# Tuning a minibinder against a DUF924 domain protein

The target was a DUF924 domain-containing protein from Pseudomonadota, possibly a single domain of it, and the binder was a 93-residue minibinder.

Target sequence: MKIAPRDIIDYWYSDRIRACWFSSTPELDREIYNQFAQIWRDASEGRLDGWCDTPEGCLALVILLDQFPRNMFRGKAKSFSTGTQAIAIVRLAIKRGFDKKIDAEQLSFLYLPFMHSENEADKLWVINIDHTTYKEGNY

Starting binder: MRVRQVRLEPDAEGMRLVLRDDEGDYYVLRIEDGRVRSVLVIGADSDEVVELDEEEARALGRALLRSLPPEELRAIELMVELYRKWQARRAAQ

This is the structural model for those sequences.
């Protein structure tokens, strides 16, 4: 079955999935893997670059390349593997004015890659502070 | 002062935003109800951790946010509001 941009958007913004946006589970992570890992691989290799021609296609690609790896490859370096690619799509969408053609809830996930530092020292710092300062801490 | 975003993540009481300045210090902002409630300053080379009082935190937090590129500030605002609505929806169920 061929997956289109609308399929990803309808999935991610469905009532069931939005209930999990900030509290994922291993079951949801596996569900996303089973449904989208192959199309994620296609996107990562550039085969879906034509989706960038529309606001809907850009949003779908960003979700696929930024959000879904965080579910599919949780705890693994592979979860970060397409982050730079997602940022490039966000910047393209902004350049083309596509961000002005979608609602605030969609815009939240279009812009989300900006919130994920790609600096390696920052990633290590965040991991370290989560484990030492906030988990154990009476600061 | 120039800062870059490092991480934005949910917290039981709101959202937590981590920023880093040009000197390597980290600032952990806790944002509740769309307002900066606290700022924790973590020095680049040290175990020094300073939590500012609420008035200082609000003033510094506002200044830090305004120093970000407009699109990044917009992204933070959108996600903070999205999380707030998500929390309210969950509480109603």
């Amino acid at each position: 079955m061929k997956i289109a941009p609308r399929d990803i958007i309808d999935y991610w913004y469905s009532d069931r999935i939005r209930a999990c946006w900030f509290s994922s589970t291993p079951e949801l992570d596996r569900e996303i893997y089973n449904q989208f890992a192959q199309i994620w691989r296609d996107a990562s290799e550039g085969r879906l670059d034509g989706w960038c021609d529309t606001p809907e296609g850009c949003l779908a690609l960003v979700i696929l390349l930024d959000q879904f790896p965080r579910n599919m490859f949780r705890g693994k370096a592979k979860s970060f593997s397409t982050g730079t690619q997602a940022i490039a799509i966000v910047r393209l969408a902004i350049k083309r004015g596509f961000d002005k053609k979608i609602d605030a809830e969609q815009l939240s996930f279009l812009y989300l890659p900006f919130m994920h530092s790609e600096n390696e020292a920052d990633k290590l710092w965040v991991i370290n502070i989560d484990h030492t300062t906030y988990k154990e801490g009476n600061y | 002062m120039r800062v870059r975003q490092v991480r934005l993540e949910p917290d039981a009481e709101g959202m937590r935003l981590v920023l880093r300045d040009d000197e390597g210090d980290y600032y952990v902002l806790r944002i509740e109800d769309g307002r900066v409630r606290s700022v924790l300053v973590i020095g680049a080379d040290s175990d020094e951790v300073v939590e500012l009082d609420e008035e200082e935190a609000r003033a510094l937090g506002r200044a830090l946010l305004r120093s970000l590129p407009p699109e990044e500030l917009r992204a933070i605002e959108l996600m903070v509001e999205l999380y707030r609505k998500w929390q309210a929806r969950r509480a109603a169920q």

The site was a mostly helical surface. The binder's second helix lay along the target's Trp21, Phe22, Tyr111 and Met115, while its sheet reached Ser117, Asp122 and Trp125. All structures and binding outcomes here were computed, and none was measured in an experiment. Each mutant was made from, and compared with, the best design so far, called the parent.

## 1. D53S

The binder's Asp53 sat in a loop with no lasting target contact. In the model, D53S appeared to leave binding about the same, and the parent stayed. Ser53 also lay clear of the target, which probably made the lost charge unimportant.

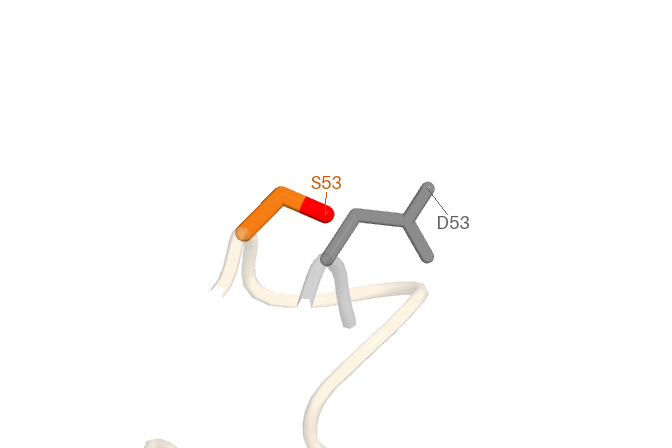
D53S, with no target residue near enough to draw; close-ups show old side chains in gray, new ones in orange and target residues in blue. The close-ups each come from a single predicted structure, whose polar contacts are dashed; the text follows the consensus of the predictions, so the two can differ.

## 2. R20N and L78I

The binder's Arg20, in strand 2, formed a salt bridge with target Asp122. Its Leu78, in helix 2, lay against target Leu107, Ser108 and Tyr111, with a backbone hydrogen bond to Ser108.

The pair pushed predicted binding sharply downward and was dropped. No reliable pose emerged. Asparagine cannot form a salt bridge, and isoleucine's branching suits helices less well, so either change could have been responsible.

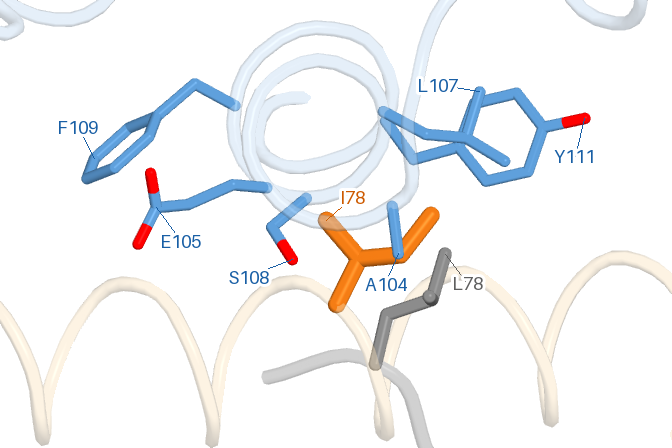
L78I overlaid on the parent's pose, near target Leu107, Ser108 and Tyr111.

## 3. Q5N and P10I

In binder strand 1, Gln5 touched target Phe114 and Met115 and hydrogen-bonded to the Phe114 backbone. Pro10 rested on target Phe22.

Judged against the parent, these changes weakened predicted binding and were not kept. Ile10 still met Phe22, but Asn5 held no contact, perhaps being too short. The binder shifted, and its Val18 and Tyr26 stopped packing against target Trp125.

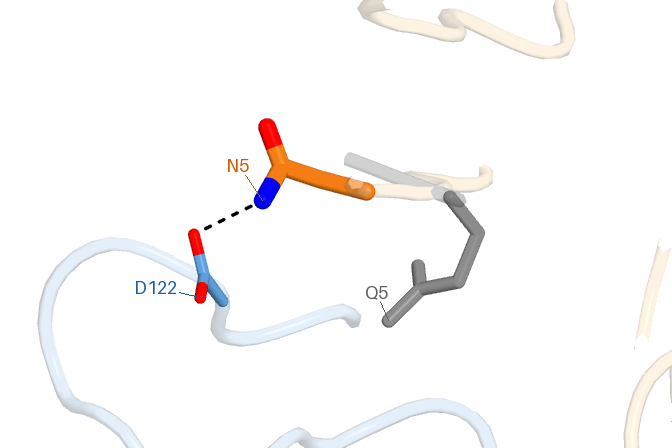
Q5N near target Asp122, with the parent overlaid on the mutant's pose.

## 4. Y26E

The binder's Tyr26, in strand 3, lay against target Trp125 and hydrogen-bonded to Asp122. In the model, Y26E strongly disfavored complex formation and was discarded. The binder found no convincing placement. Glutamate removed the ring and would have put a negative charge beside Asp122, both plausible costs.

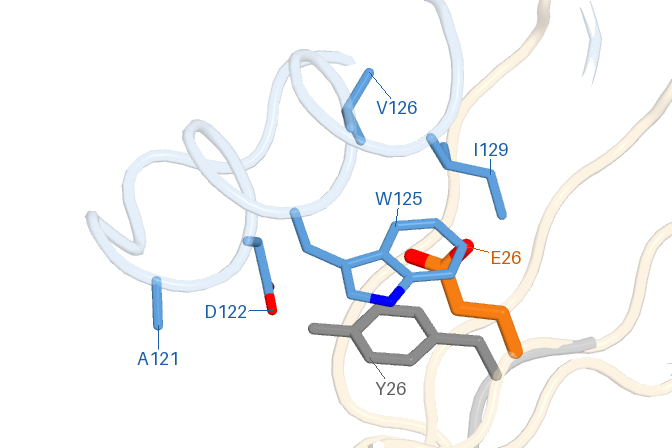
Y26E overlaid on the parent's pose, near target Asp122 and Trp125.

## 5. L78P

Binder Leu78 contacted target Leu107, Ser108 and Tyr111 from helix 2. The binder bearing L78P was predicted to stick far worse than the parent, which stayed. Its pose was unresolved. Proline lacks the amide hydrogen that a helix needs, so it probably distorted the helix as well as removing leucine's packing.

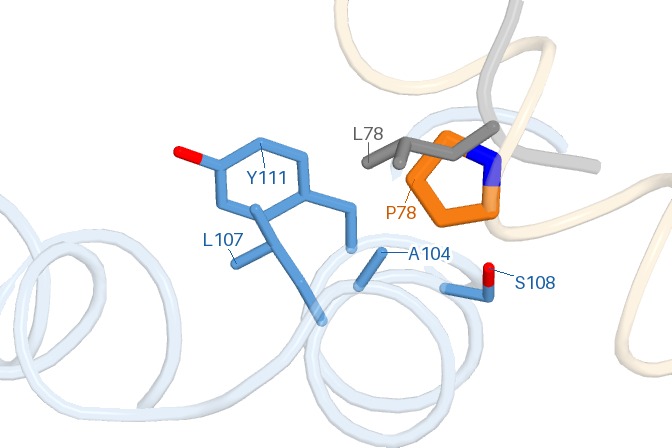
L78P overlaid on the parent's pose, near target Ala104, Leu107, Ser108 and Tyr111.

## 6. R7W and L82V

The binder's Arg7, in strand 1, touched target Val126 and formed a salt bridge with Asp130. Its Leu82, in helix 2, nestled among target Trp21, Phe22, Glu105 and Phe109.

In the model, the pair appeared to leave the binder worse at binding, and it was set aside. Trp7 spread over target Ser117, Asp122, Lys123, Val126 and Ile127, and binder Leu8 gained a backbone hydrogen bond to target Met115. However, the Asp130 bridge vanished and Val82 reached only Trp21 and Phe22. Such losses may have outweighed the gains.

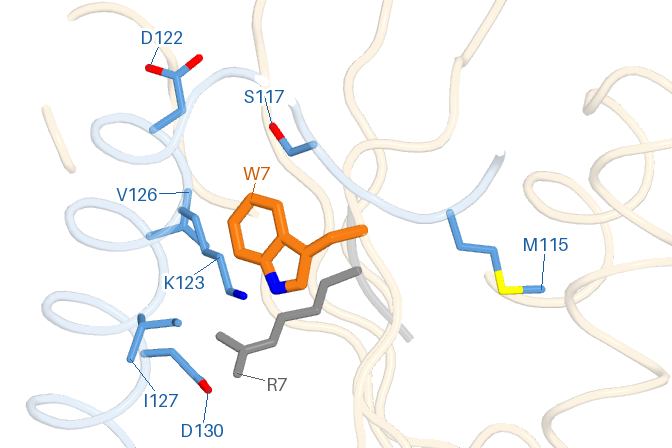
R7W near target Asp122, Lys123, Val126, Ile127 and Asp130.

## 7. E71L

The binder's Glu71, in helix 2, rested against target Phe114. E71L pushed predicted binding upward, and this mutant became the parent. Leu71 kept Phe114 and also reached target Ile94. A nonpolar side chain probably suited this greasy patch better than a carboxylate, which is costly to strip of water.

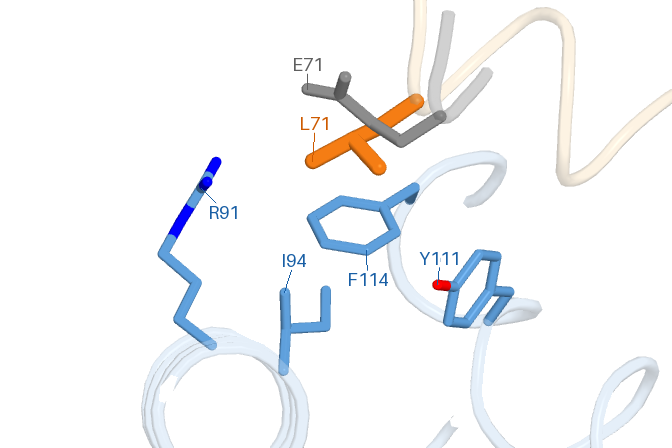
E71L near target Arg91, Ile94, Tyr111 and Phe114.

## 8. V49E and E51P

Neither Val49 nor Glu51, both in binder strand 5, held a stable target contact in the new parent. Together, the changes greatly diminished predicted binding and were rejected.

Neither new residue engaged the target, yet the pose moved and binder Arg74 left target Tyr111. The contacts did not explain so large a drop, though proline may have disturbed the strand.

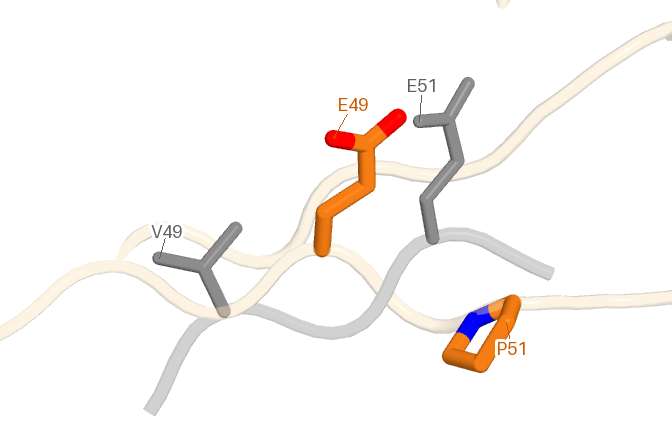
V49E and E51P, with the parent overlaid on the mutant's pose and no target residue near enough to draw.

## 9. Q5I and M79R

In this parent, strand 1's Gln5 only grazed target Met115, while Met79 in helix 2 lay against target Phe22, Leu112 and Met115. In the model, the pair favored complex formation, and both changes joined E71L in the parent.

Ile5 settled against Met115. Arg79 touched Phe22, Phe109 and Leu112 and hydrogen-bonded to Ser108, its long stem apparently serving as packing and its tip as a donor. As the pose shifted, binder Arg4 gained a salt bridge to target Asp122, and binder Val6 a backbone hydrogen bond to target Ser117, while Leu78 lost its bond to Ser108. Neither change could be credited alone.

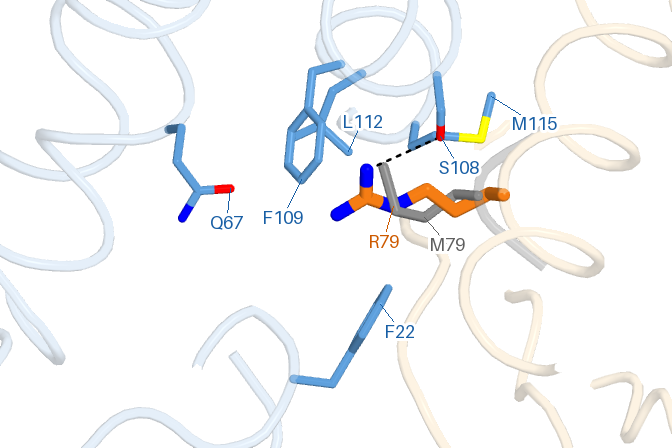
M79R near target Phe22, Ser108, Phe109, Leu112 and Met115.

## 10. P10I and E72Y

Binder Pro10 rested on target Phe22, and Glu72, in helix 2, just brushed target Phe114 and Met115. This mutant was predicted to stick far worse than the parent and was dropped. With no dependable pose, the contacts could not show which change mattered.

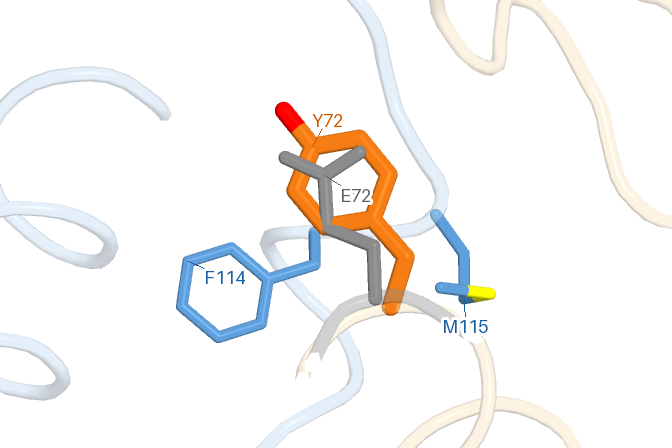
E72Y overlaid on the parent's pose, near target Phe114 and Met115.

## 11. P10I and L82A

Binder Pro10 and Leu82 both touched target Phe22, and Leu82 also met Trp21, Glu105 and Phe109. In the model, the changes appeared to weaken binding, so the parent stayed.

Ile10 lost hold of Phe22, and Ala82 only skimmed Phe22 and Ser108. New contacts elsewhere, including a salt bridge from binder Arg89 to target Asp15, did not compensate. Like valine, alanine seemed too small for position 82, though neither was tried alone.

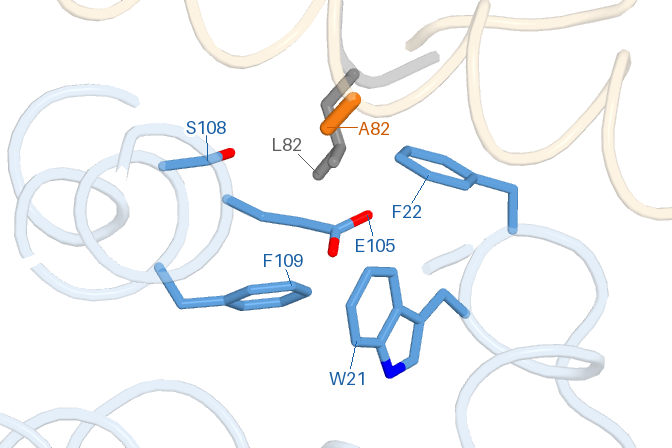
L82A near target Trp21, Phe22, Glu105, Ser108 and Phe109.

## 12. E72Y

Here binder Glu72, at the fringe of target Phe114 and Met115, was changed alone. E72Y pushed predicted binding steeply downward and was discarded. No reliable pose formed, so this change could by itself account for mutant 10. Glutamate's slight contacts did not explain the effect, but a bulky ring may have lacked room.

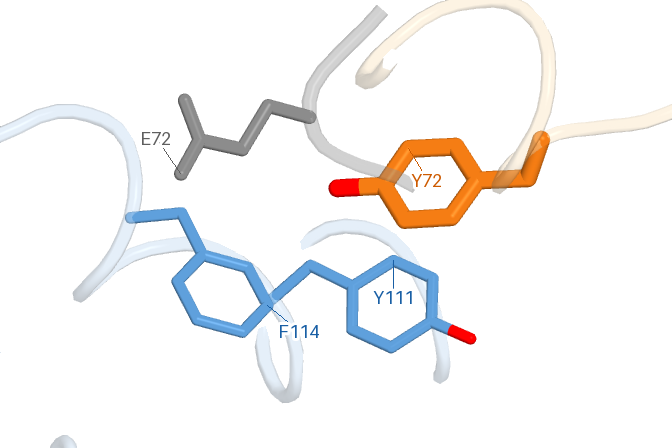
E72Y overlaid on the parent's pose, near target Tyr111 and Phe114.

## 13. S46T and L71E

Binder Ser46 sat in a loop without a persistent target contact, while Leu71 lay against target Ile94, Tyr111 and Phe114. Judged against the parent, the pair gave much weaker predicted binding and was not kept.

The pose was uncertain. Returning a charge to that nonpolar patch was the likelier cause, given mutant 7, although S46T was never tested separately.

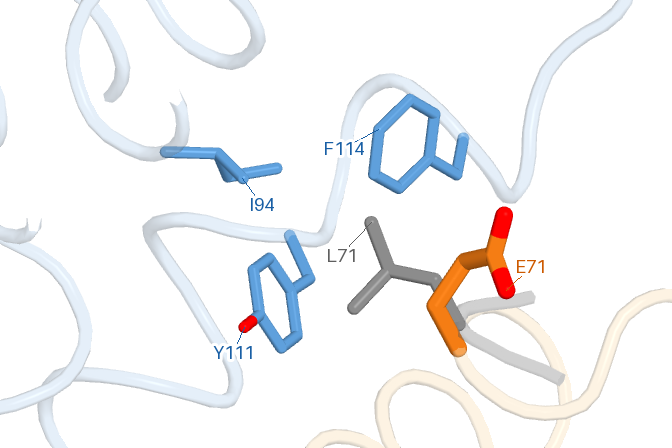
L71E overlaid on the parent's pose, near target Ile94, Tyr111 and Phe114.

## 14. A44K and E72Y

Ala44, in a binder loop, had no stable target contact, and Glu72 lightly touched target Phe114 and Met115. In the model, the changes strongly disfavored complex formation, and the parent stayed. No credible pose appeared, as with E72Y alone, so little was learned about Lys44.

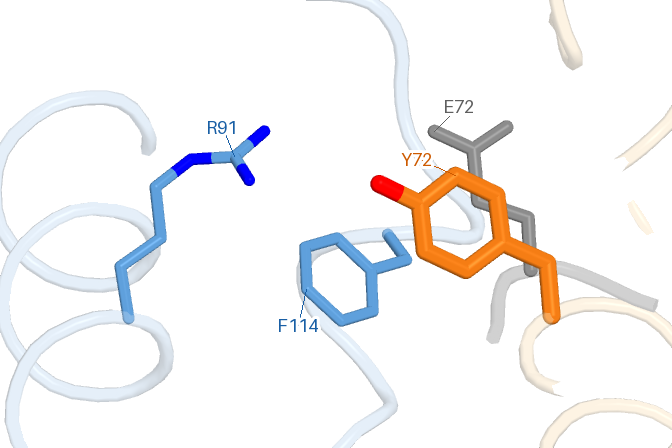
E72Y overlaid on the parent's pose, near target Arg91 and Phe114.

## 15. D33N and E72Y

Asp33 was another binder loop residue clear of the target, and Glu72 bordered target Phe114 and Met115. The binder bearing both changes was predicted to stick far worse than the parent and was rejected. It could not be placed reliably, and Tyr72 probably masked any effect of Asn33.

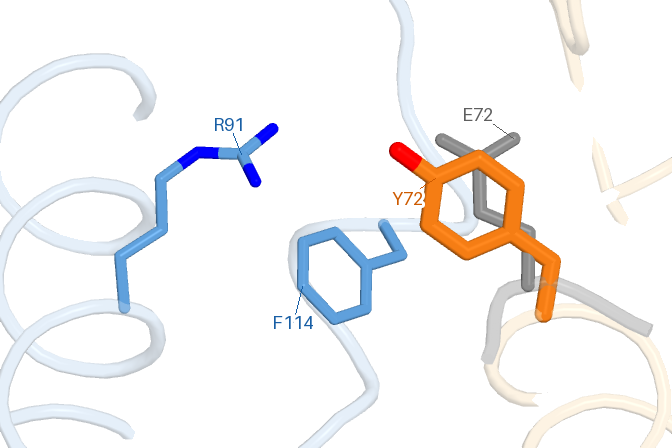
E72Y overlaid on the parent's pose, beside target Arg91 and Phe114.

## 16. V18I and Y26H

Binder Val18, in strand 2, and Tyr26 both lay against target Trp125, with Tyr26 also hydrogen-bonding to Asp122. In the model, the pair appeared to leave the binder much worse at binding, and it was dropped.

No clear pose emerged. Histidine, like glutamate earlier, may have been unable to match tyrosine's combined reach and packing. Crowding by the larger Ile18 was also possible.

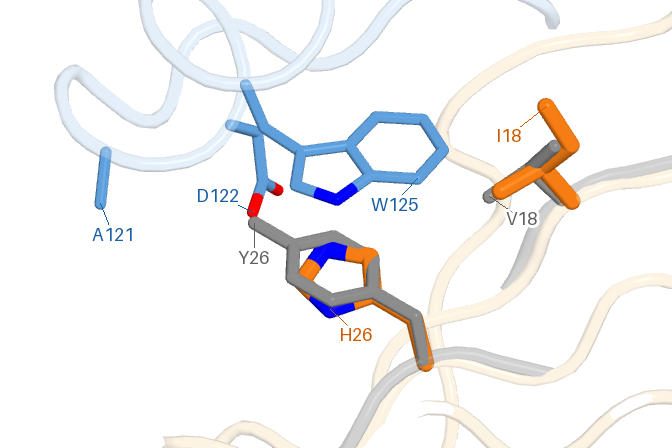
Y26H and V18I overlaid on the parent's pose, near target Ala121, Asp122 and Trp125.

## 17. P10I and R79Y

Binder Pro10 rested on target Phe22, and Arg79 contacted Phe22, Phe109 and Leu112 while hydrogen-bonding to Ser108. The changes pushed predicted binding downward, and the parent stayed.

Ile10 kept Phe22. Tyr79 met Phe22, Leu112 and Met115, much as methionine had, but missed Phe109 and Ser108. Binder Leu8 also lost its backbone bond to target Met115, although Leu78 regained its bond to Ser108. Arginine seemed the better fit, but P10I may have contributed.

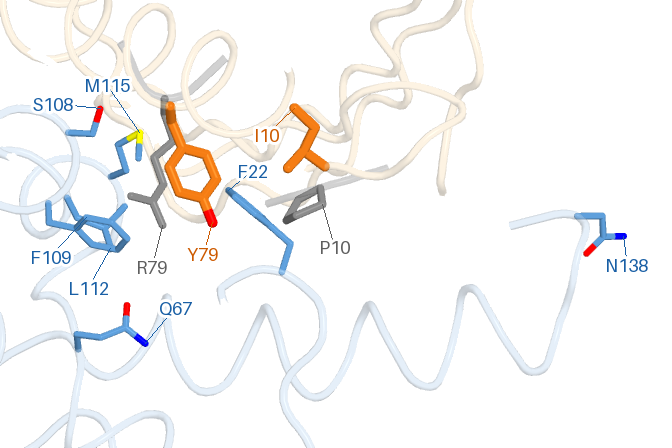
R79Y and P10I near target Phe22, Ser108, Phe109, Leu112 and Met115.

## The final design and what the target wants

The best design was mutant 9, carrying Q5I, E71L and M79R. It had a confidently modelled interface and was predicted to bind far better than the starting binder.

Final binder: MRVRIVRLEPDAEGMRLVLRDDEGDYYVLRIEDGRVRSVLVIGADSDEVVELDEEEARALGRALLRSLPPLELRAIELRVELYRKWQARRAAQ

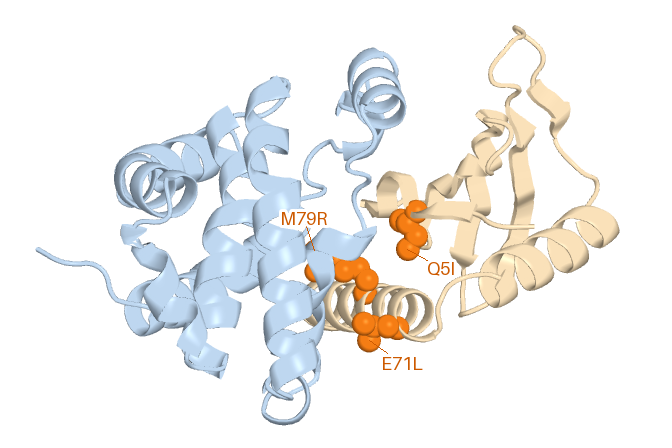
The whole final complex, with the target in pale blue, the binder in pale orange and the side chains that differ from the start as orange spheres.

Along binder helix 2, the predictions favored leucine at 71 against the target's Ile94, Tyr111 and Phe114, the only gain traced to a single change. They also favored keeping Leu78 against Leu107 and Tyr111, and the full-sized Leu82 among Trp21, Phe22 and Phe109. Position 79 seemed to suit a long side chain that could both pack and hydrogen-bond to Ser108. Binder Trp86, never varied, covered target Ala19 and Trp21 to Ser23.

On the sheet, the favored design paired the backbones of binder Val6 and Leu8 with target Ser117 and Met115, and set nonpolar Ile5 against Met115 and Pro10 against Phe22. Binder Arg4 and Arg20 complemented the charge of target Asp122, while Tyr26 bonded to that aspartate and joined Val18 against Trp125.

The predictions argued most clearly against tyrosine at 72, proline at 78 and glutamate at 26. With less certainty, because the changes came in pairs, they also disfavored smaller residues at 82, isoleucine at 10 and proline in strand 5.